# Changing a nanobody against a TACK group nuclease

The target is the Phage-Barnase-EndoU-ColicinE5/D-RelE like nuclease 3 domain-containing protein from the TACK group.

Target sequence: MKDLAIYNILTINGACRETDRGAMKVRFSKRVLNHIVKRHPEVEAHVHKIAETVEYPEVIIRGTRGELKALKFYPALPIGPKYLVVVYREIHEEKVIITAYFTSNLAKIRGEIIWIK

Starting nanobody, numbered sequentially along the chain: EVQLVESGGRLVRTGGSLRLSCAASGRNLDNYLMGWFRQAPGKEREVVAAIIGGAGATWHADFVKGRFTISRDNAKNTVYLQMNSLKPEDTAVYYCAARNLANLRSGRFDYWGQGTQVTVSS

Folding the sequences together gives this model.
């Protein structure tokens, strides 16, 4: 039983490297940011976490329409511990942000796990 | 504290189907990565499939794609592995495991079941 962490690492987490992600730009406009904050006011004070989550995710899920969802856990938010979910697409060499929101429950997030830390 | 109990392993013929269950108790596992692993005699243990949450995101190893499907019933706190088109190579002890995604230490699964034997005869 003790060797299962090794398989886990090789299968899920070993396929993804931070240096590969550092080659892509994370892009979102003021217009997109305003839409995010309008829909998810709790994100306004945490906009810097959007890029952080895409650059250093803990889970990446490919959604049913091909969009990517980067997830990162933030244990010490004023609103309590939450996951930040950042939905984006990869277009050329850029990660284009679609939306972002906090959640305490991953059960709503569908798709295919393509990377996990 | 989480306890995992597998069931459903038995002898089946090549080409047959089998459904494994993993009943979880202790706490809500919506934010856990749940996985099925298997270990055949003389071989290293390998991950077969994984799922996050109830209707959440899934993953299947290439060697089982199209044949095995992981699923979860949140109301019963139970994870399933539907195994179709079984082959002798699928003979193994199958283990259910859980990893808390809020505590990301080195990819280790913190909780393991006792295992259930699946034997596929020619």
């Amino acid at each position: 039983m003790k060797d299962l962490a090794i398989y886990n690492i090789l299968t899920i987490n070993g396929a993804c490297r931070e240096t590969d992600r550092g080659a892509m730009k994370v892009r979102f406009s003021k217009r997109v940011l305003n839409h995010i904050v309008k829909r998810h006011p709790e994100v306004e004070a945490h906009v810097h976490k959007i890029a952080e989550t895409v650059e250093y995710p803990e889970v990446i899920i490919r959604g049913t329409r091909g969009e990517l969802k980067a997830l990162k856990f933030y244990p010490a938010l004023p609103i309590g511990p939450k996951y930040l979910v950042v939905v984006y697409r990869e277009i050329h060499e850029e990660k284009v942000i679609i939306t972002a929101y906090f959640t305490s429950n991953l059960a709503k997030i569908r798709g295919e796990i393509i990377w996990i830390k | 504290e989480v306890q995992l109990v597998e069931s459903g392993g038995r002898l089946v013929r090549t080409g047959g189907s089998l459904r494994l269950s993993c009943a979880a108790s202790g706490r809500n596992l919506d934010n856990y990565l749940m996985g099925w692993f298997r270990q055949a005699p003389g071989k290293e243990r390998e991950v077969v499939a994984a799922i996050i949450g109830g209707a959440g995101a899934t993953w299947h190893a290439d060697f089982v794609k199209g044949r095995f499907t992981i699923s979860r019933d949140n109301a019963k706190n139970t994870v399933y592995l539907q195994m179709n088109s079984l082959k002798p190579e699928d003979t193994a002890v199958y283990y259910c495991a859980a990893r808390n995604l809020a505590n990301l230490r080195s990819g280790r699964f913190d909780y393991w079941g006792q295992g259930t034997q699946v034997t596929v005869s020619s």

Every structure here, and every gain, loss or neutral effect, is computed rather than measured.

## Variant 1

Would A57N + R108S in the binder be a predicted gain or loss for binding?

Result: A large loss. Binder A57, in CDR2, nestles against target I61, G111 and I113 and shares a backbone hydrogen bond with target I109, while binder R108 has no stable contact. The variant cannot be placed reliably on the target. Asparagine may be too large and polar for alanine's niche, though the changes are not separated. The starting design remains the incumbent, the best so far.

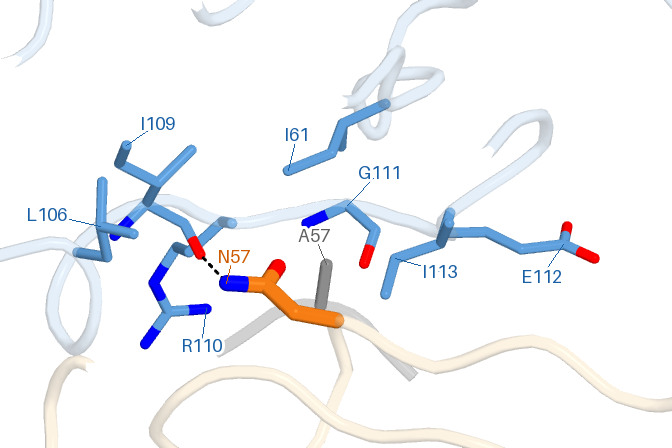
A57N near target I61, I109 and I113, with the old side chain gray, the new one orange and target residues blue. The close-ups each come from a single predicted structure, whose polar contacts are dashed; a bond that most other predictions lack is treated as absent in the text.

## Variant 2

Does G56I + S106V weaken the predicted interaction?

Result: No, it is essentially unaffected. Binder G56 only grazes the target, whereas I56 meets target R110 and forms a backbone hydrogen bond with I109. In CDR3, V106 reaches target K117. The binder shifts, and the added contacts bring no evident benefit, so the incumbent stays.

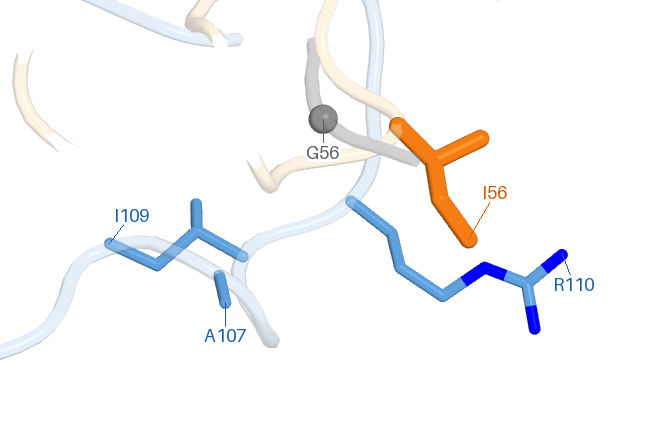
G56I beside target A107, I109 and R110.

## Variant 3

Would you expect I52M + A57Y to loosen the binder's hold?

Result: Yes, the predicted hold loosens greatly. Binder I52 lies against target L106 and I113, sharing a hydrophobic patch with binder A57. No trustworthy arrangement emerges for the variant, perhaps because a longer chain and an aromatic ring overcrowd that patch.

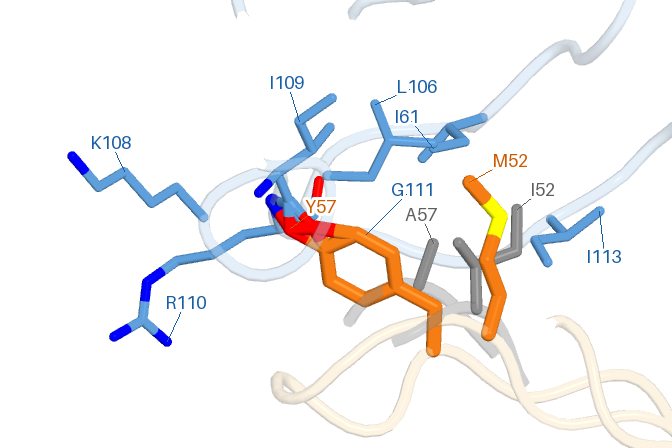
I52M + A57Y near target I61, L106 and I113.

## Variant 4

Would D30H + I52Y be a gain or a loss for modelled binding?

Result: A large loss. Binder D30, in CDR1, only brushes target N105 and A107, so the likelier cause is tyrosine fitting poorly where I52 meets target L106 and I113. The new complex is too uncertain to confirm this.

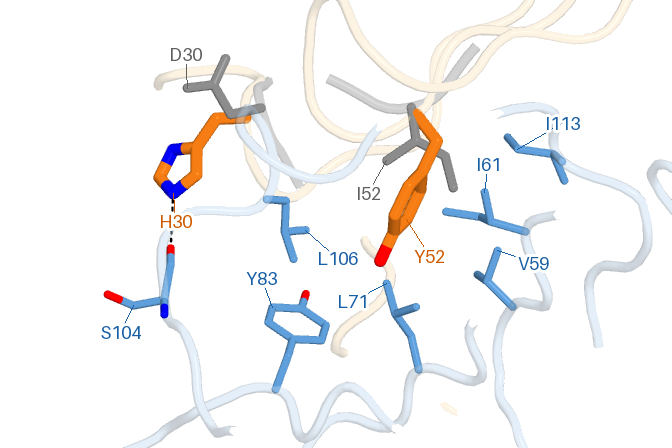
D30H + I52Y with target Y83, L106 and I113.

## Variant 5

Does R99Y + A102Y weaken the computed interaction?

Result: Yes, severely. In the incumbent's CDR3, R99 hydrogen-bonds to the backbone of target K117, while A102 touches target F73 and bonds through its backbone to target Y83. The variant has no dependable placement. Tyrosine may fail to reproduce arginine's flexible reach, but either change could be responsible.

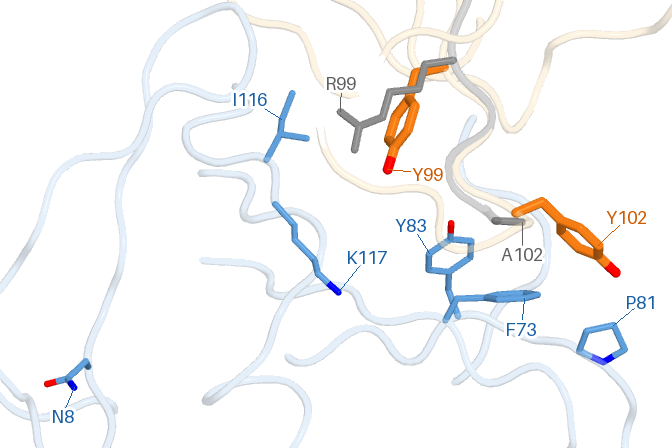
R99Y + A102Y near target F73, Y83 and K117.

## Variant 6

Would you expect A57S + T58P to loosen the hold?

Result: Yes, it is predicted to loosen sharply. Binder T58 pairs its backbone with target G111 and I113, as neighbouring strands do in a sheet. Proline lacks an amide hydrogen and probably disrupts that pairing, while serine adds polarity beside target I61. No convincing complex is found.

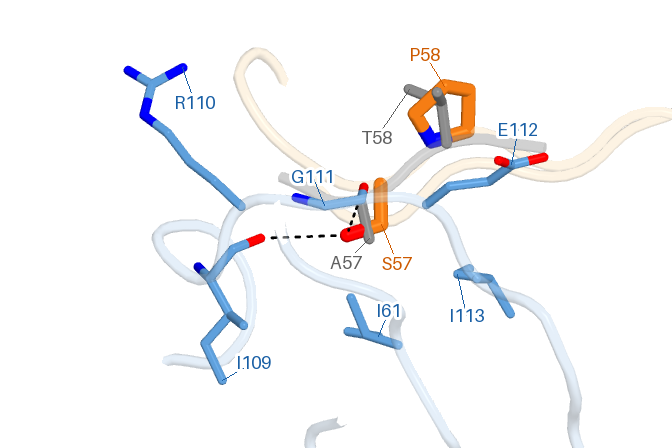
A57S + T58P beside target I61, G111 and I113.

## Variant 7

Would L104M be a predicted gain or loss for binding?

Result: A gain. Binder L104, in CDR3, rests against target E58. Methionine keeps that contact and also reaches target K117. Its longer, unbranched chain plausibly adapts better to the hydrocarbon portions of these charged residues. L104M joins the incumbent.

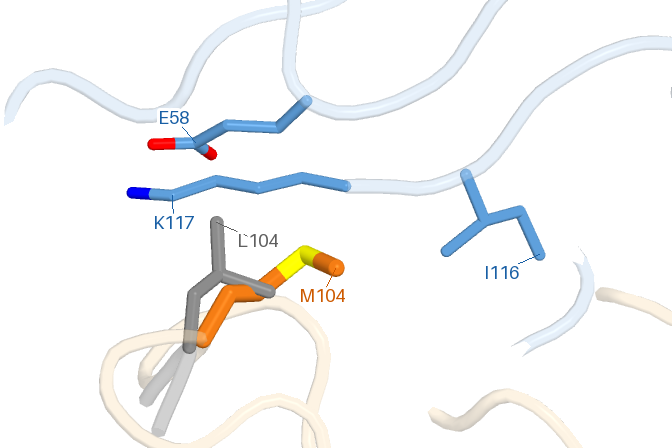
L104M with target E58, I116 and K117.

## Variant 8

Does G56N + W59Y weaken the modelled interaction?

Result: No, the interaction tightens. Where glycine made only glancing contact, binder N56 lies against target R110 and forms a backbone hydrogen bond with G111. Binder Y59 keeps tryptophan's contact with target I113 and adds L10.

The binder shifts, so D30 leaves target A107 and N31 loses its hydrogen bonds to the backbone of target S104 and L106. A better CDR2 fit seems to outweigh these CDR1 losses. Both changes are carried forward, and neither can be credited alone.

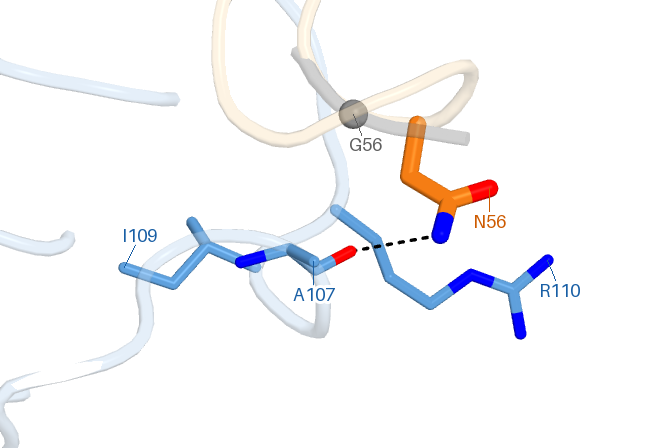
G56N beside target A107, I109 and R110.

## Variant 9

Would you expect G53Y + R99W to loosen the hold?

Result: Yes, the computed hold is far looser. Binder W99 trades arginine's hydrogen bond to target K117 for contact with target V59, Y83 and L106. Binder Y53 finds no steady partner, where glycine skimmed the target loop around A107. The binder sits differently, suggesting that the original arrangement cannot accommodate this pair.

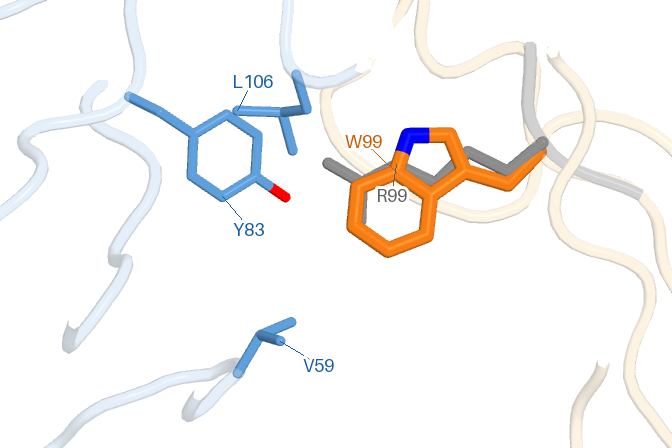
R99W near target V59, Y83 and L106, with the old binder overlaid on the new pose.

## Variant 10

Would A55G be a gain or a loss for predicted binding?

Result: Neither one. Binder A55 has no persistent contact in this incumbent, and glycine only brushes target L106, A107 and I109. The methyl group appears to matter little, and the incumbent keeps alanine.

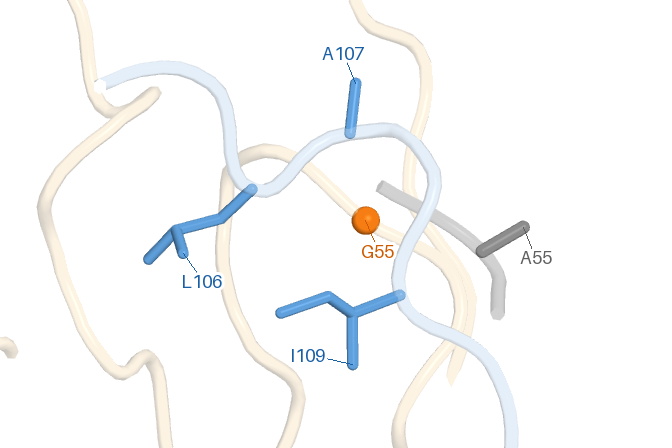
A55G near target L106, A107 and I109, with the old binder overlaid on the new pose.

## Variant 11

Does A50K + I52V weaken the predicted interaction?

Result: Yes, greatly. Shortening binder I52 to valine keeps target I113 but loses L106. Binder K50 reaches target I116, where alanine only grazed I113, and binder N31 regains its bond to target S104. Lost hydrophobic contact, a charge beside nonpolar residues, or both may outweigh these additions.

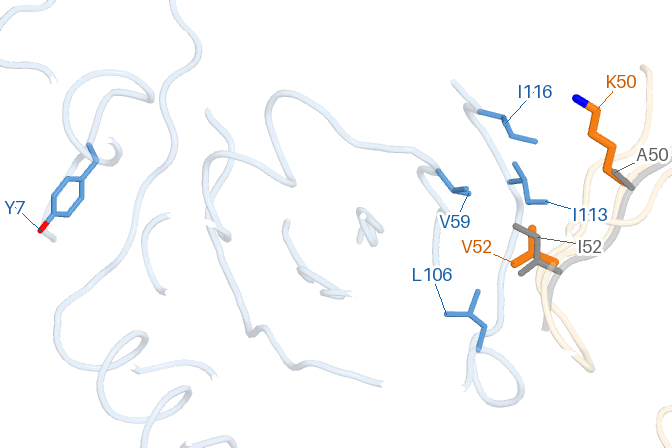
A50K + I52V with target L106, I113 and I116.

## Variant 12

Would you expect N31I + A102V to loosen the hold?

Result: Yes, the modelled hold loosens. Binder I31 loses asparagine's contact with target Y83, while V102 still touches target F73. As the binder shifts, its L101 exchanges packing against Y83 for a backbone hydrogen bond. Poorer coverage of that target ring may explain the decline.

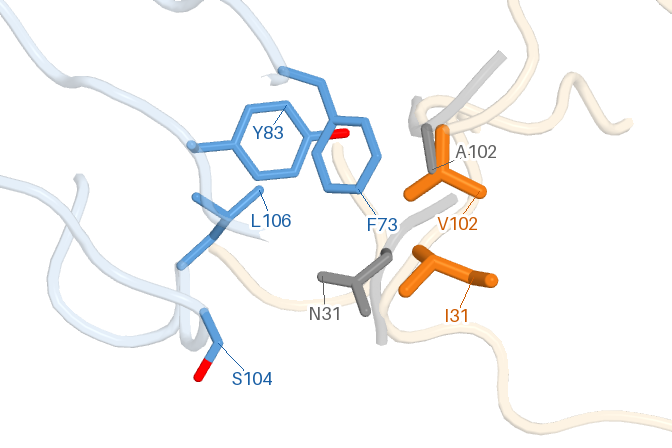
N31I + A102V near target F73, Y83, S104 and L106.

## Variant 13

Would T58V + G107I be a computed gain or loss for binding?

Result: A loss. Binder V58 preserves the backbone bonds to target G111 and I113. Binder I107 presses against target K117, which glycine scarcely reached, but binder M104 loses target E58. The added bulk may disturb CDR3, although its effect is not isolated.

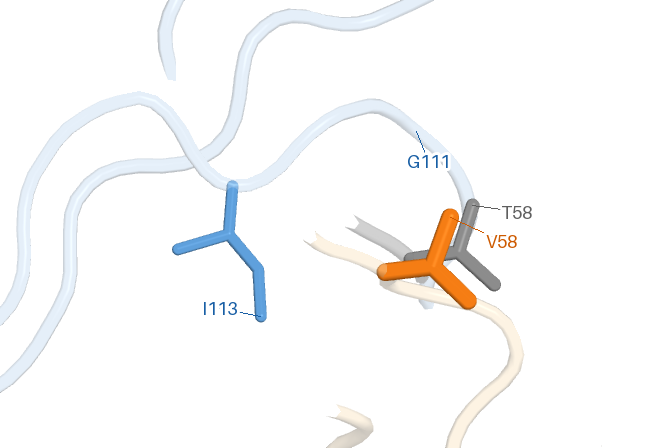
T58V beside target G111 and I113.

## Variant 14

Does Y59E weaken the modelled interaction?

Result: Yes, drastically. Binder Y59 covers target L10 and I113, and with glutamate there the binder has no reliable placement. This lone change suggests that the nonpolar patch suits an aromatic ring far better than a carboxylate, which is costly to remove from water.

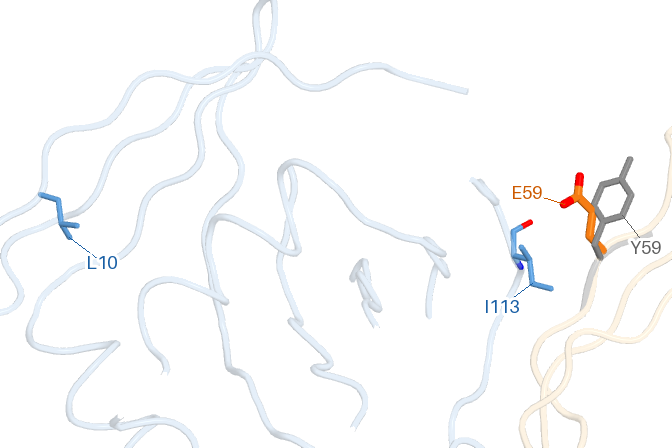
Y59E with target L10 and I113.

## Variant 15

Would you expect I52P + G53E to loosen the hold?

Result: Yes, a much looser hold is predicted. Binder I52 ordinarily contacts target L106 and I113, with G53 close to the target loop. Proline may distort CDR2 and glutamate may crowd that loop, but no credible complex is available to distinguish these possibilities.

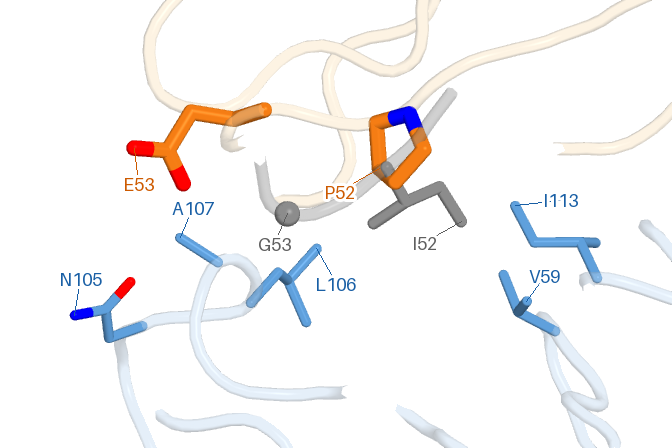
I52P + G53E near target L106, A107 and I113.

## Variant 16

Would L33I + M104F be a predicted gain or loss for binding?

Result: A loss. Binder I33 still meets target I116, and F104 touches target K117 as well as E58. Farther away, binder N56 loses its backbone bond to target G111. The local contacts do not explain the decline, though altered shapes may nudge CDR2 out of place.

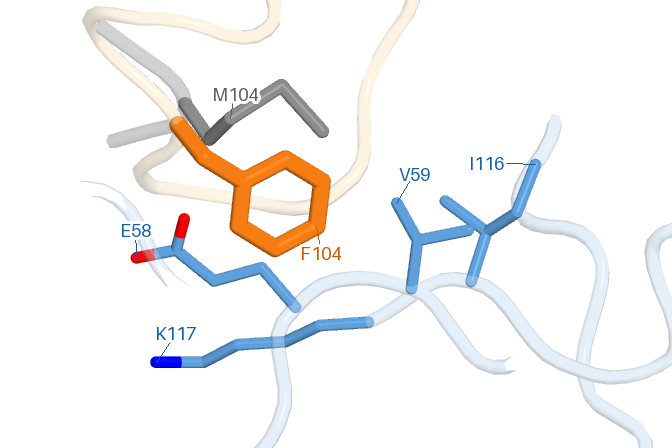
M104F with target E58, V59, I116 and K117.

## Variant 17

Does A102R + D110P weaken the computed interaction?

Result: No, it tightens. Binder R102 contacts target F73, as alanine did, and binder M104 gains target V59. Binder position 110 has no steady contact before or after. Arginine can lie favorably against an aromatic ring, and proline may stiffen CDR3, but their contributions are unresolved. Both enter the incumbent.

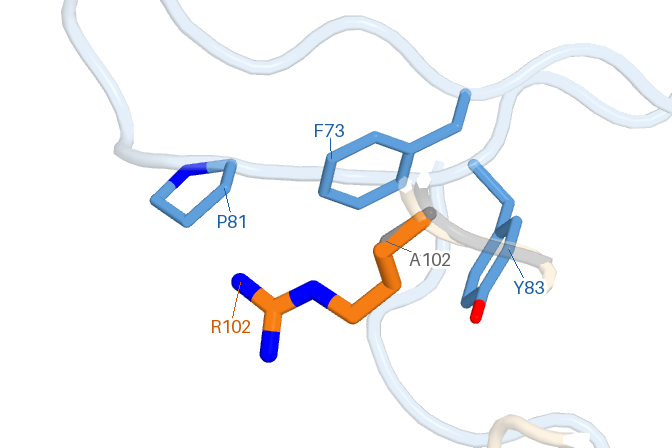
A102R near target F73, P81 and Y83.

## Variant 18

Would you expect I52W + A57V to loosen the hold?

Result: Yes, the predicted hold loosens greatly. Binder I52 and A57 both touch target I113, and A57 also meets target I61. The replacements are hydrophobic but larger, and no well-defined complex results, suggesting that space matters here as well as polarity.

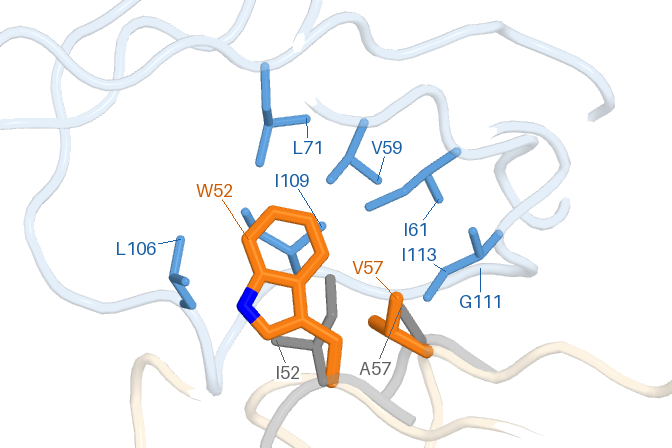
I52W + A57V near target I61, L106 and I113.

## Variant 19

Would T58A be a gain or a loss for modelled binding?

Result: Neither one. Binder A58 retains the backbone bonds to target G111 and I113, and binder Y59 regains contact with I113. Position 58 appears to work mainly through its backbone. The incumbent keeps threonine.

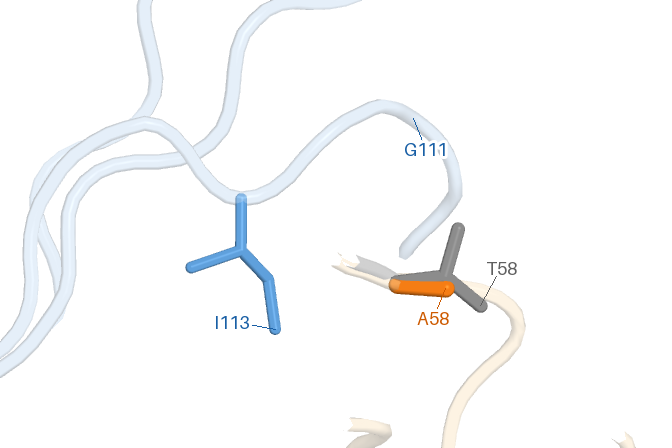
T58A beside target G111 and I113, with the old binder overlaid on the new pose.

## The resulting design

The best design carries G56N + W59Y + A102R + L104M + D110P and is predicted to bind far better than the start.

Final sequence: EVQLVESGGRLVRTGGSLRLSCAASGRNLDNYLMGWFRQAPGKEREVVAAIIGGANATYHADFVKGRFTISRDNAKNTVYLQMNSLKPEDTAVYYCAARNLRNMRSGRFPYWGQGTQVTVSS

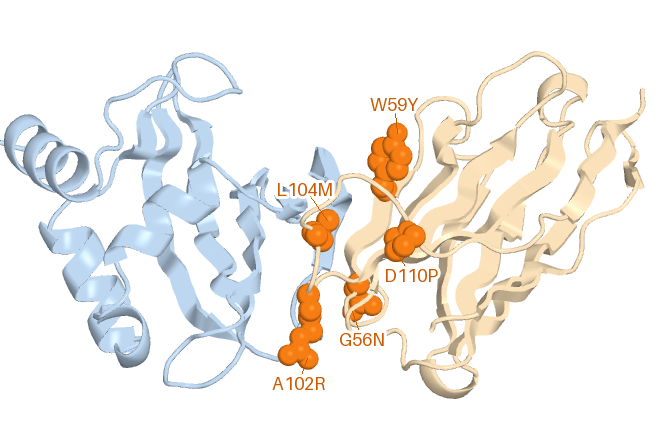
The final complex, with the target pale blue, the binder pale orange and side chains that differ from the start as orange spheres.

## What this target wants

The predictions favor a CDR2 whose backbone, at N56 and T58, pairs with target I109, G111 and I113. Beside this pairing they favor binder I52 and a small A57 against the hydrophobic surface around target I113. Every variant altering either fares far worse, though always with a second change. Binder position 59 suits an aromatic ring, while 55 tolerates glycine and 58 alanine.

In CDR3, the predictions favor R99 bonding to the backbone of target K117, L101 against target Y83, and a flexible M104 against target E58 and V59. Binder R102 beside target F73 is favored together with P110. Binder N31 and L33 add contacts with target Y83 and I116 respectively, and framework K65 forms an untested salt bridge with target E112.

The predictions argue against glutamate at binder position 59 and, less directly, against bulk at 52, 53 or 57, proline at 52 or 58, and aromatic replacements for R99. They favor added contacts chiefly when CDR2 keeps its fit.